Side-chain substitutions in a minibinder against a DinB superfamily protein

The target is a DinB superfamily protein from Bacillaceae.

Target sequence: MSDILFKQFEQVRSWTIEVIKSIPEDIVHITPRGFSNNILWQIGHILSSTEYFLFELPEKNNHLPDNYVELFGTGTSPEQWKQRVPTVAQLITDLERQSDHIKQMSNNQMNQTIAKPKHGFQTVEDCASFSVLHEALHIGKIEEMKRILTCLE

Starting minibinder sequence: MTKEEQIYETLKEAGFKKAASHFKNDEKIRENFLDLAKHFDPDTSAEATALLFLLYLLIKGEEVQ

Predicted complex (target, then binder):
């Protein structure tokens, strides 16, 4: 189980980075009609939420800059941004570093009880399994935002 | 209809009777999941949320049919 999960993380993150690199940078701040946020927020949210599920809940750790939770965390939106936001290039670097931290995890760590029991999760594997699904959902939203913002013109 | 009611109806209409019952009748499971669902963006549909609830139950080892 855990070996398959590591492969899924690797594939999903590769997909995330490939999609992000395909997006014109001049559209990442545009909120498409009918959406509550933009592509830049979606990228940061993948990063912030993956950190939450894989490092915060399991071991009370956070490798990301302190302000990313305020920019991209639960309940935030681009309309609330009052500080300088990272560039897409910086977020790609952060995603690659996060992927390197995930690759350092072992199968034994995946079976461990999480340090912060929340959401009814018990093991690191529970959190990681949900995190893969969460990232895939947000990649799909990014692809639809890109399609809407580029396909008609 | 509320989004919670839409989630319940989606599960029921798709034939996932145990999952629908968990969502309607198990306050702890529902509240844990809805707190988790705050990590989705607000544009996530009731249908997508119902699918994620189904997958959440499977991760926890609960019956869904």
């Amino acid at each position: 189980m855990s070996d398959i999960l590591f492969k899924q993380f690797e594939q999903v993150r590769s997909w995330t980075i490939e999609v992000i690199k395909s997006i014109p940078e001049d559209i990442v701040h545009i909120t498409p009609r009918g959406f509550s946020n933009n592509i830049l927020w979606q990228i940061g949210h993948i990063l912030s939420s993956t950190e939450y599920f894989l490092f915060e809940l399991p071991e009370k750790n956070n490798h990301l800059p302190d302000n990313y939770v305020e920019l991209f965390g639960t309940g935030t939106s681009p309309e609330q941004w009052k500080q300088r936001v990272p560039t897409v290039a910086q977020l790609i670097t952060d995603l690659e570093r996060q992927s390197d931290h995930i690759k350092q995890m072992s199968n034994n760590q995946m079976n461990q009880t999480i340090a912060k029991p929340k959401h009814g999760f018990q093991t690191v594997e529970d959190c990681a399994s949900f995190s893969v699904l969460h990232e895939a959902l947000h990649i799909g939203k990014i692809e639809e935002m890109k399609r809407i913002l580029t396909c008609l013109e | 209809m509320t989004k919670e009611e839409q989630i319940y109806e989606t599960l029921k209409e798709a034939g996932f009777k145990k999952a629908a019952s968990h969502f309607k009748n198990d306050e702890k499971i529902r509240e844990n999941f809805l707190d988790l669902a705050k990590h989705f963006d607000p544009d996530t549909s009731a249908e997508a949320t119902a699918l994620l609830f189904l997958l959440y139950l499977l991760i926890k080892g609960e019956e869904v049919q």

All structures and binding outcomes described here are model predictions, and none comes from a laboratory measurement.

(1) The first mutant of the binder combines Asn32Glu, in helix 3, with Asp41Pro, in the following loop. Asn32 rests against the target's His119. Asp41 hydrogen-bonds to the target's Asn37 and Gln42, forms a salt bridge with Lys141, and lies against Trp41 and His138. Predicted affinity falls sharply relative to the starting design, which remains the incumbent. The model cannot place the mutant reliably. Proline can supply none of the carboxylate's polar interactions, a likely cause, although Glu32 may contribute.

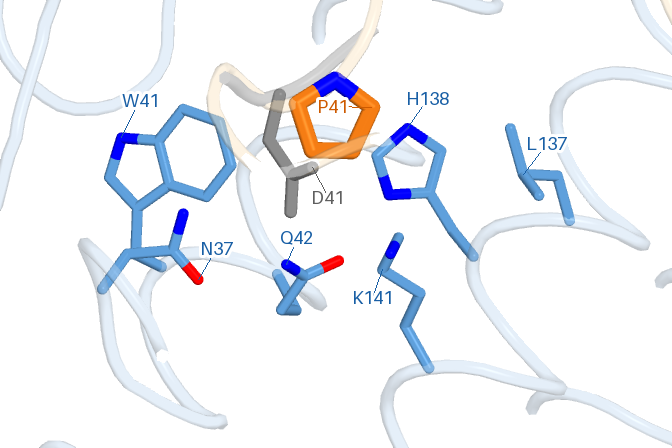
Asp41Pro near the target's Asn37, Gln42 and Lys141, with the old side chain in gray, the new one in orange and target residues in blue. Each close-up shows one of several predicted models, with close polar atoms joined by dashes; a bond that most other predictions lack is treated as absent in the text.

(2) Asp43Glu lengthens a loop residue that lies against the target's Phe35 and hydrogen-bonds to the side chain and backbone of Ser36. Leu52Val shortens a helix 4 residue that touches the target's Leu137. The mutant ranks worse and is dropped. Glu43 keeps the aspartate's contacts, whereas Val52 trades Leu137 for Phe130, and the binder's Asp41 loses touch with the target's His138. Valine may fill this nonpolar space less well, but the two effects cannot be separated.

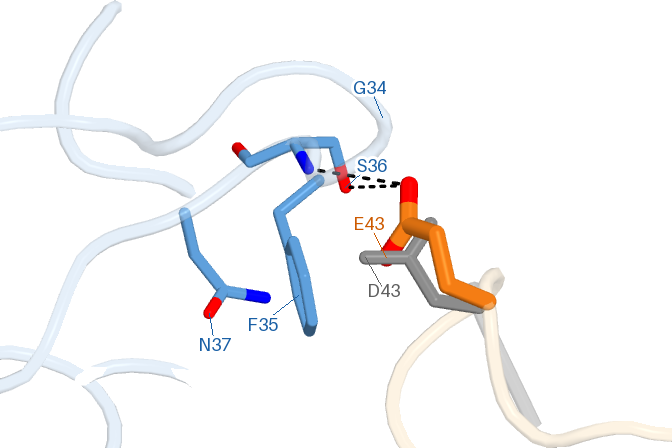
Asp43Glu beside the target's Phe35 and Ser36.

(3) Asp43Glu, at the contact with the target's Phe35 and Ser36, is now paired with Lys60Thr in helix 4, where lysine hydrogen-bonds to the backbone of the target's Gly120. Predicted affinity decreases, so the incumbent stands. Thr60 gives up that bond and leans on Phe121. Glu43 keeps its hydrogen bonds, but the binder's Asp41 withdraws from the target's Trp41 and His138, and its Leu52 from Leu137. Since both Glu43 mutants disturb Asp41, the longer acid may displace the loop.

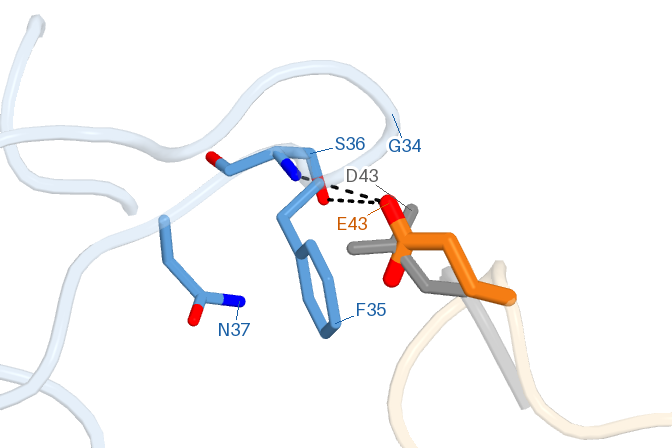
Asp43Glu with the target's loop from Gly34 to Asn37.

(4) Lys38Asn changes a helix 3 residue that only grazes the target's Thr74, while Asp41His replaces the acid bonded to the target's Asn37, Gln42 and Lys141. The mutant ranks far worse and is discarded. No dependable binding arrangement emerges. Histidine, like proline, lacks the negative charge that complements Lys141, and with Lys38 so peripheral, position 41 is the likelier cause.

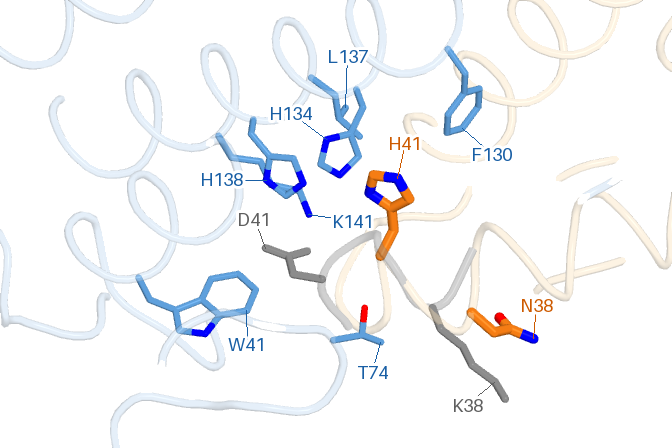
Asp41His and Lys38Asn, with target residues including Trp41, Thr74 and Lys141.

(5) Lys38Arg preserves the charge next to the target's Thr74. Tyr56Phe removes the hydroxyl from a helix 4 residue that hydrogen-bonds to the backbone of the target's His119 and rests on Phe121. Predicted affinity falls, and neither substitution is kept. Arg38 remains marginal, and Phe56 still meets Phe121, but the His119 bond is gone, as is the bond from the binder's Asp41 to the target's Asn37. The hydroxyl probably helps fix helix 4 against the target.

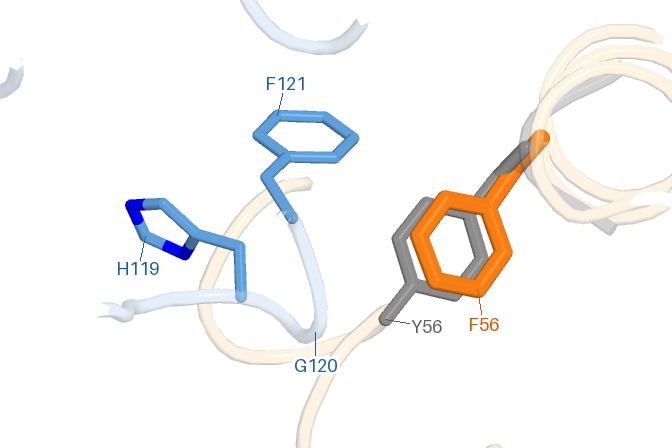
Tyr56Phe beside the target's His119, Gly120 and Phe121.

(6) Lys38Arg, at the edge near the target's Thr74, is combined with Phe40Tyr, in a loop residue lying on the target's Phe130 and His134. This pair ranks worse than the incumbent. Tyr40 retains both contacts and also reaches Leu137, while Arg38 changes little, so the contacts do not explain the loss. A hydroxyl without a partner may be costly in this largely nonpolar setting.

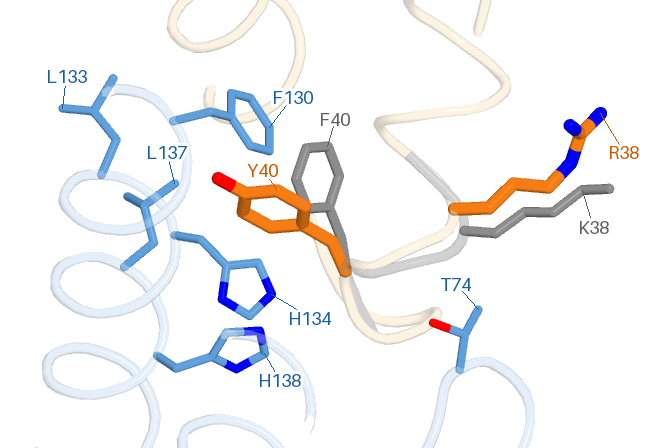
Phe40Tyr and Lys38Arg, with target residues including Thr74, Phe130, His134 and Leu137.

(7) Lys38Val alters the slight contact with the target's Thr74, and Ile59Leu alters a helix 4 residue that spans the target's Asp126, Ser129 and Phe130. Predicted affinity decreases, leaving the starting design in place. Val38 settles against Thr74, but Leu59 retains only Ser129. The binder's Phe40 also replaces its Leu52 against the target's Leu137. Leucine is about as hydrophobic as isoleucine, so side-chain shape appears to matter at position 59.

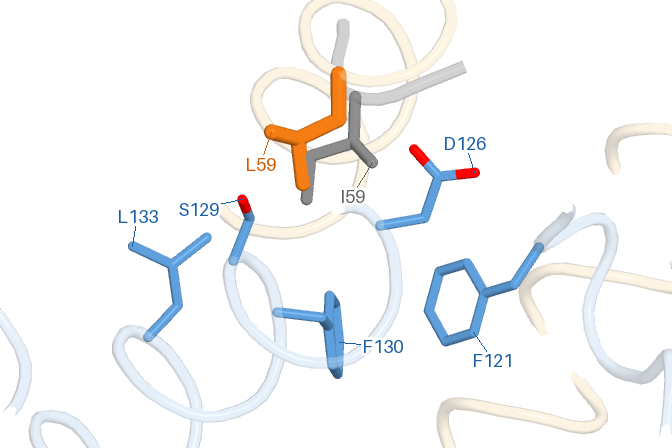
Ile59Leu facing the target's Asp126, Ser129 and Phe130.

(8) His39Phe replaces a helix 3 residue that lies against the target's Tyr52 and Phe53 and hydrogen-bonds to Thr74, while its backbone bonds to His45 and His134. Leu55Ala trims a helix 4 contact with the target's Leu133. Predicted affinity rises greatly, and this mutant becomes the incumbent. Phe39 exchanges the Thr74 bond for packing against Ser49, Tyr52, Phe53 and Thr74, and its backbone now also bonds to His138. The binder's Phe40 reaches the target's Leu137, whereas Ala55 scarcely meets Leu133. A nonpolar ring plausibly suits this aromatic pocket better than imidazole, though the smaller residue at 55 may also help the binder settle.

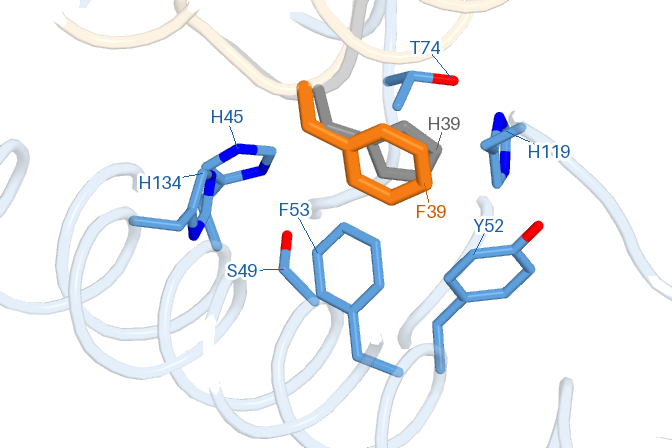
His39Phe among the target's His45, Ser49, Tyr52, Phe53, Thr74 and His134.

(9) On this new background, Pro42Val changes a loop residue that brushes the target's Ser36, and Ile59Met changes the contact with the target's Asp126, Ser129 and Phe130. The mutant ranks worse and is set aside. Val42 stays peripheral, and Met59 loses Asp126. Flexible methionine may fit less snugly than isoleucine, and removing proline may loosen the loop.

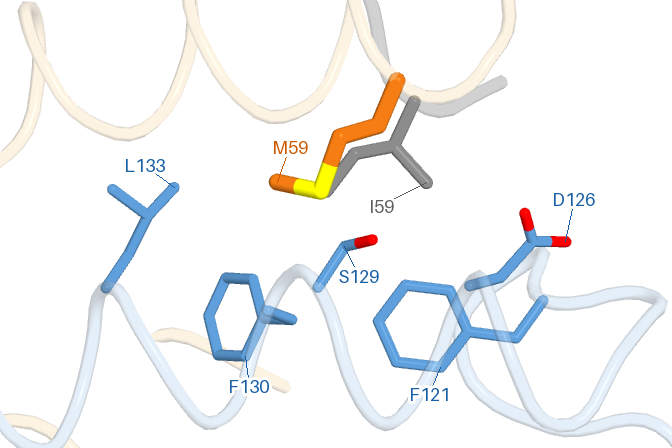
Ile59Met near the target's Asp126, Ser129 and Phe130.

(10) Leu36Gln substitutes a helix 3 residue nested among the target's Phe53, His119, Phe121 and Phe130. Ile59Thr accompanies it, at the contact with Asp126, Ser129 and Phe130. A steep fall in predicted affinity leaves the incumbent unchanged. The model finds no convincing complex. Both substitutions bring polar groups to the target's aromatic surface, probably weakening the hydrophobic center of the interface.

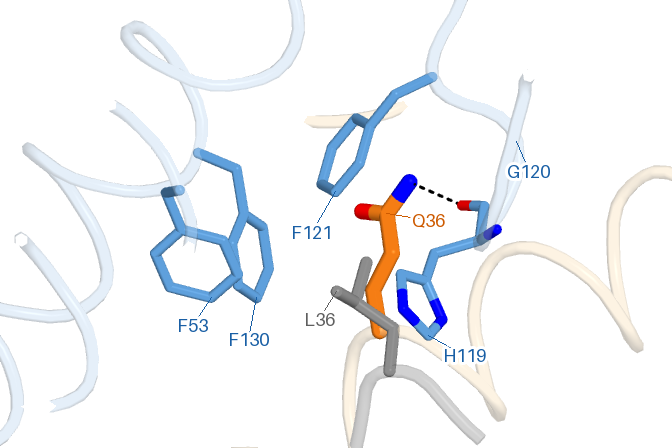
Leu36Gln among the target's Phe53, His119, Phe121 and Phe130.

(11) Leu52Ile changes a residue that now makes only faint contact with the target's Phe130, Leu133 and Leu137. Lys60Ile replaces the lysine bonded to the backbone of the target's Gly120. Predicted affinity increases, and both are carried forward. Ile52 sits against Phe130 and Leu137, and Ile60 against Phe121. In the binder's loop, Asp43 leaves the target's Phe35 and gains a salt bridge with Lys141, while Asp41 releases the target's Trp41 and His138. Isoleucine offers more nonpolar surface than the valine and threonine tried at these positions, which may explain the gain, although neither substitution is tested alone.

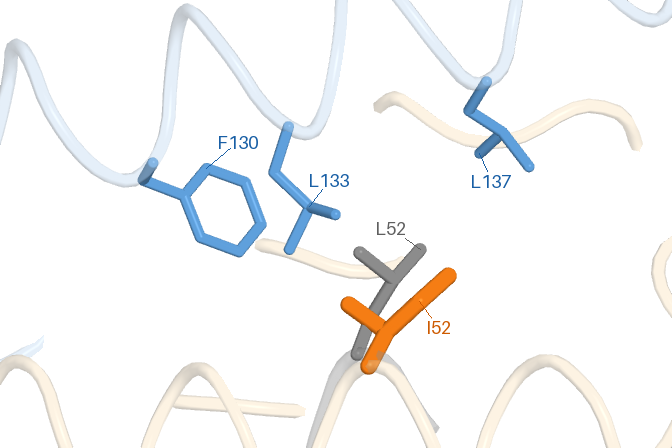
Leu52Ile beside the target's Phe130, Leu133 and Leu137.

(12) Asn32Ser shortens the residue resting on the target's His119, and Tyr56Leu replaces the residue that bonds to the His119 backbone and lies on Phe121. The mutant ranks far worse and is not retained. Ser32 only skims His119 and Gly120, and Leu56 keeps Phe121 but loses the bond. New contacts from the binder's Lys38 to the target's Thr74, and from its Ile60 to Gly120, do not compensate. As with Phe56, a weaker hold on His119 is the probable cost.

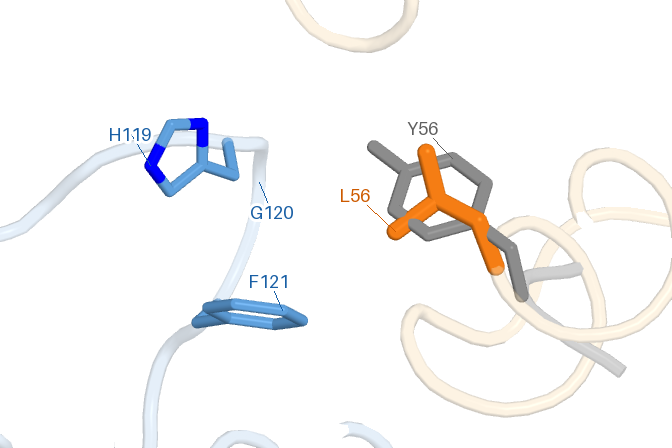
Tyr56Leu next to the target's His119, Gly120 and Phe121.

(13) Leu36Phe enlarges the residue surrounded by the target's Phe53, His119, Phe121 and Phe130. Phe39Arg puts a charge where the ring meets the target's Ser49, Tyr52, Phe53 and Thr74. Predicted affinity decreases greatly, and the incumbent stays. The binder's placement becomes uncertain. Burying arginine among aromatic residues is probably costly, and phenylalanine may crowd position 36, but either could be responsible.

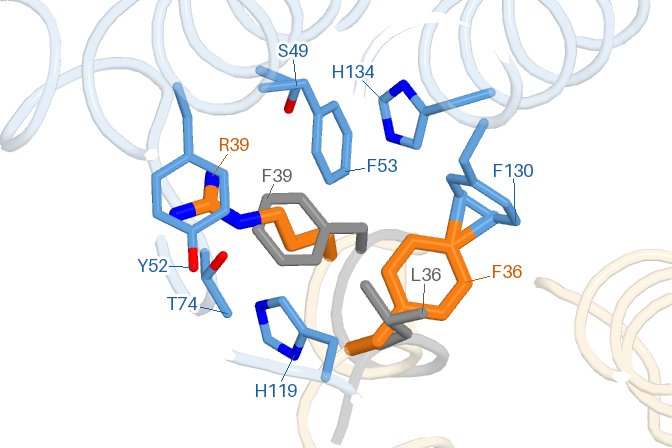
Phe39Arg and Leu36Phe, with target residues including Tyr52, Phe53, His119 and Phe130.

(14) Ala48Gln and Thr49Ile change neighboring helix 4 residues, neither of which has a persistent contact with the target. The mutant ranks better and becomes the incumbent. Gln48 just reaches the target's Leu137, and Ile49 makes no lasting contact, so the interface offers little explanation. An effect on the binder's own helix packing is possible.

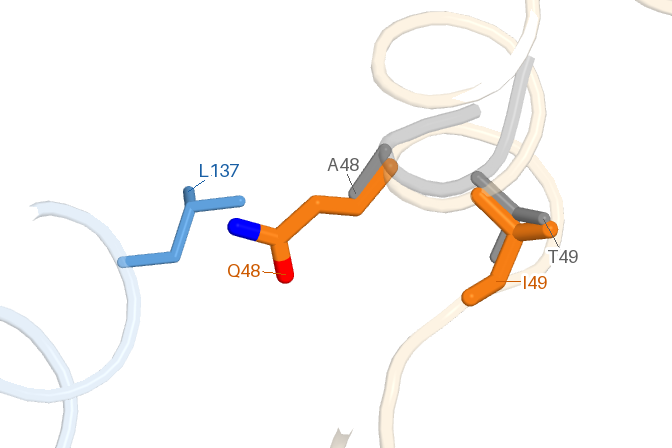
Ala48Gln and Thr49Ile, shown with the target's Leu137.

(15) Leu36Asp places an acid at the position enclosed by the target's Phe53, His119, Phe121 and Phe130, and Asp43Gln neutralizes the residue paired with the target's Lys141. Predicted affinity falls steeply, so both are dropped. No trustworthy complex is obtained. The likely penalty is a charge buried in an aromatic pocket, compounded by the loss of a salt bridge.

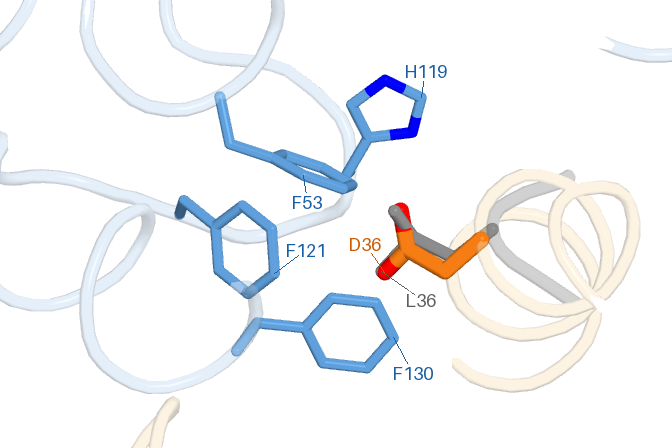
Leu36Asp surrounded by the target's Phe53, His119, Phe121 and Phe130.

(16) Asn32Tyr enlarges the residue against the target's His119, and Ile59Tyr enlarges one that now touches the target's Phe121, Asp126, Ser129 and Phe130. The mutant ranks far worse, and the incumbent is retained. Tyr32 adds Gly120, and the binder's Asp41 gains a salt bridge with the target's Lys141, but Tyr59 loses Phe121 and Asp126. As with leucine and methionine, the replacement seems to fit less well than isoleucine, though Tyr32 may share responsibility.

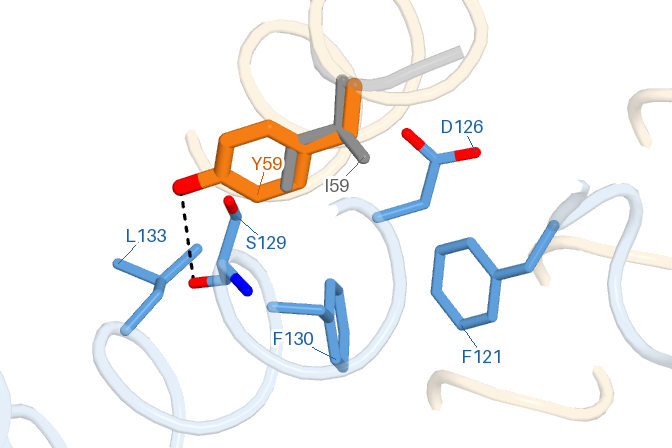
Ile59Tyr with the target's Phe121, Asp126, Ser129 and Phe130.

The best design overall is mutant 14, which carries His39Phe, Ala48Gln, Thr49Ile, Leu52Ile, Leu55Ala and Lys60Ile. It ranks far better than the starting design, and its interface is predicted with confidence.

Final minibinder sequence: MTKEEQIYETLKEAGFKKAASHFKNDEKIRENFLDLAKFFDPDTSAEQIALIFLAYLLIIGEEVQ

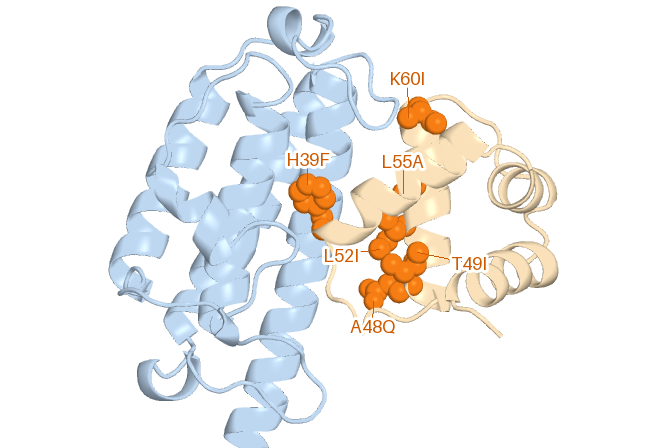
The final complex, with the target in pale blue, the binder in pale orange and the side chains that differ from the start as orange spheres.

Because every mutant changes two residues, preferences at single positions remain inferences. The predictions favor a hydrophobic center: the binder's Leu36 among the target's Phe53, Phe121 and Phe130, its Phe39 against the target's Tyr52 and Phe53, and its Phe40 over Phe130, His134 and Leu137. Along helix 4 they favor isoleucine at 52, 59 and 60, covering the target's Leu137, Phe130 and Phe121, while alanine suffices at 55.

Around this center, the predictions favor specific polar contacts. The binder's Tyr56 bonds to the backbone of the target's His119, with Asn32 resting on the same histidine, and the backbone at 39 engages the target's His45, His134 and His138. In the binder's loop, Asp41 bonds to the target's Asn37 and Gln42, and Asp43 pairs with Lys141. The changes to avoid, on these predictions, are polar or bulkier residues at 36, arginine at 39, a hydroxyl at 40, loss of either loop aspartate or of the Tyr56 hydroxyl, and departures from isoleucine at 59.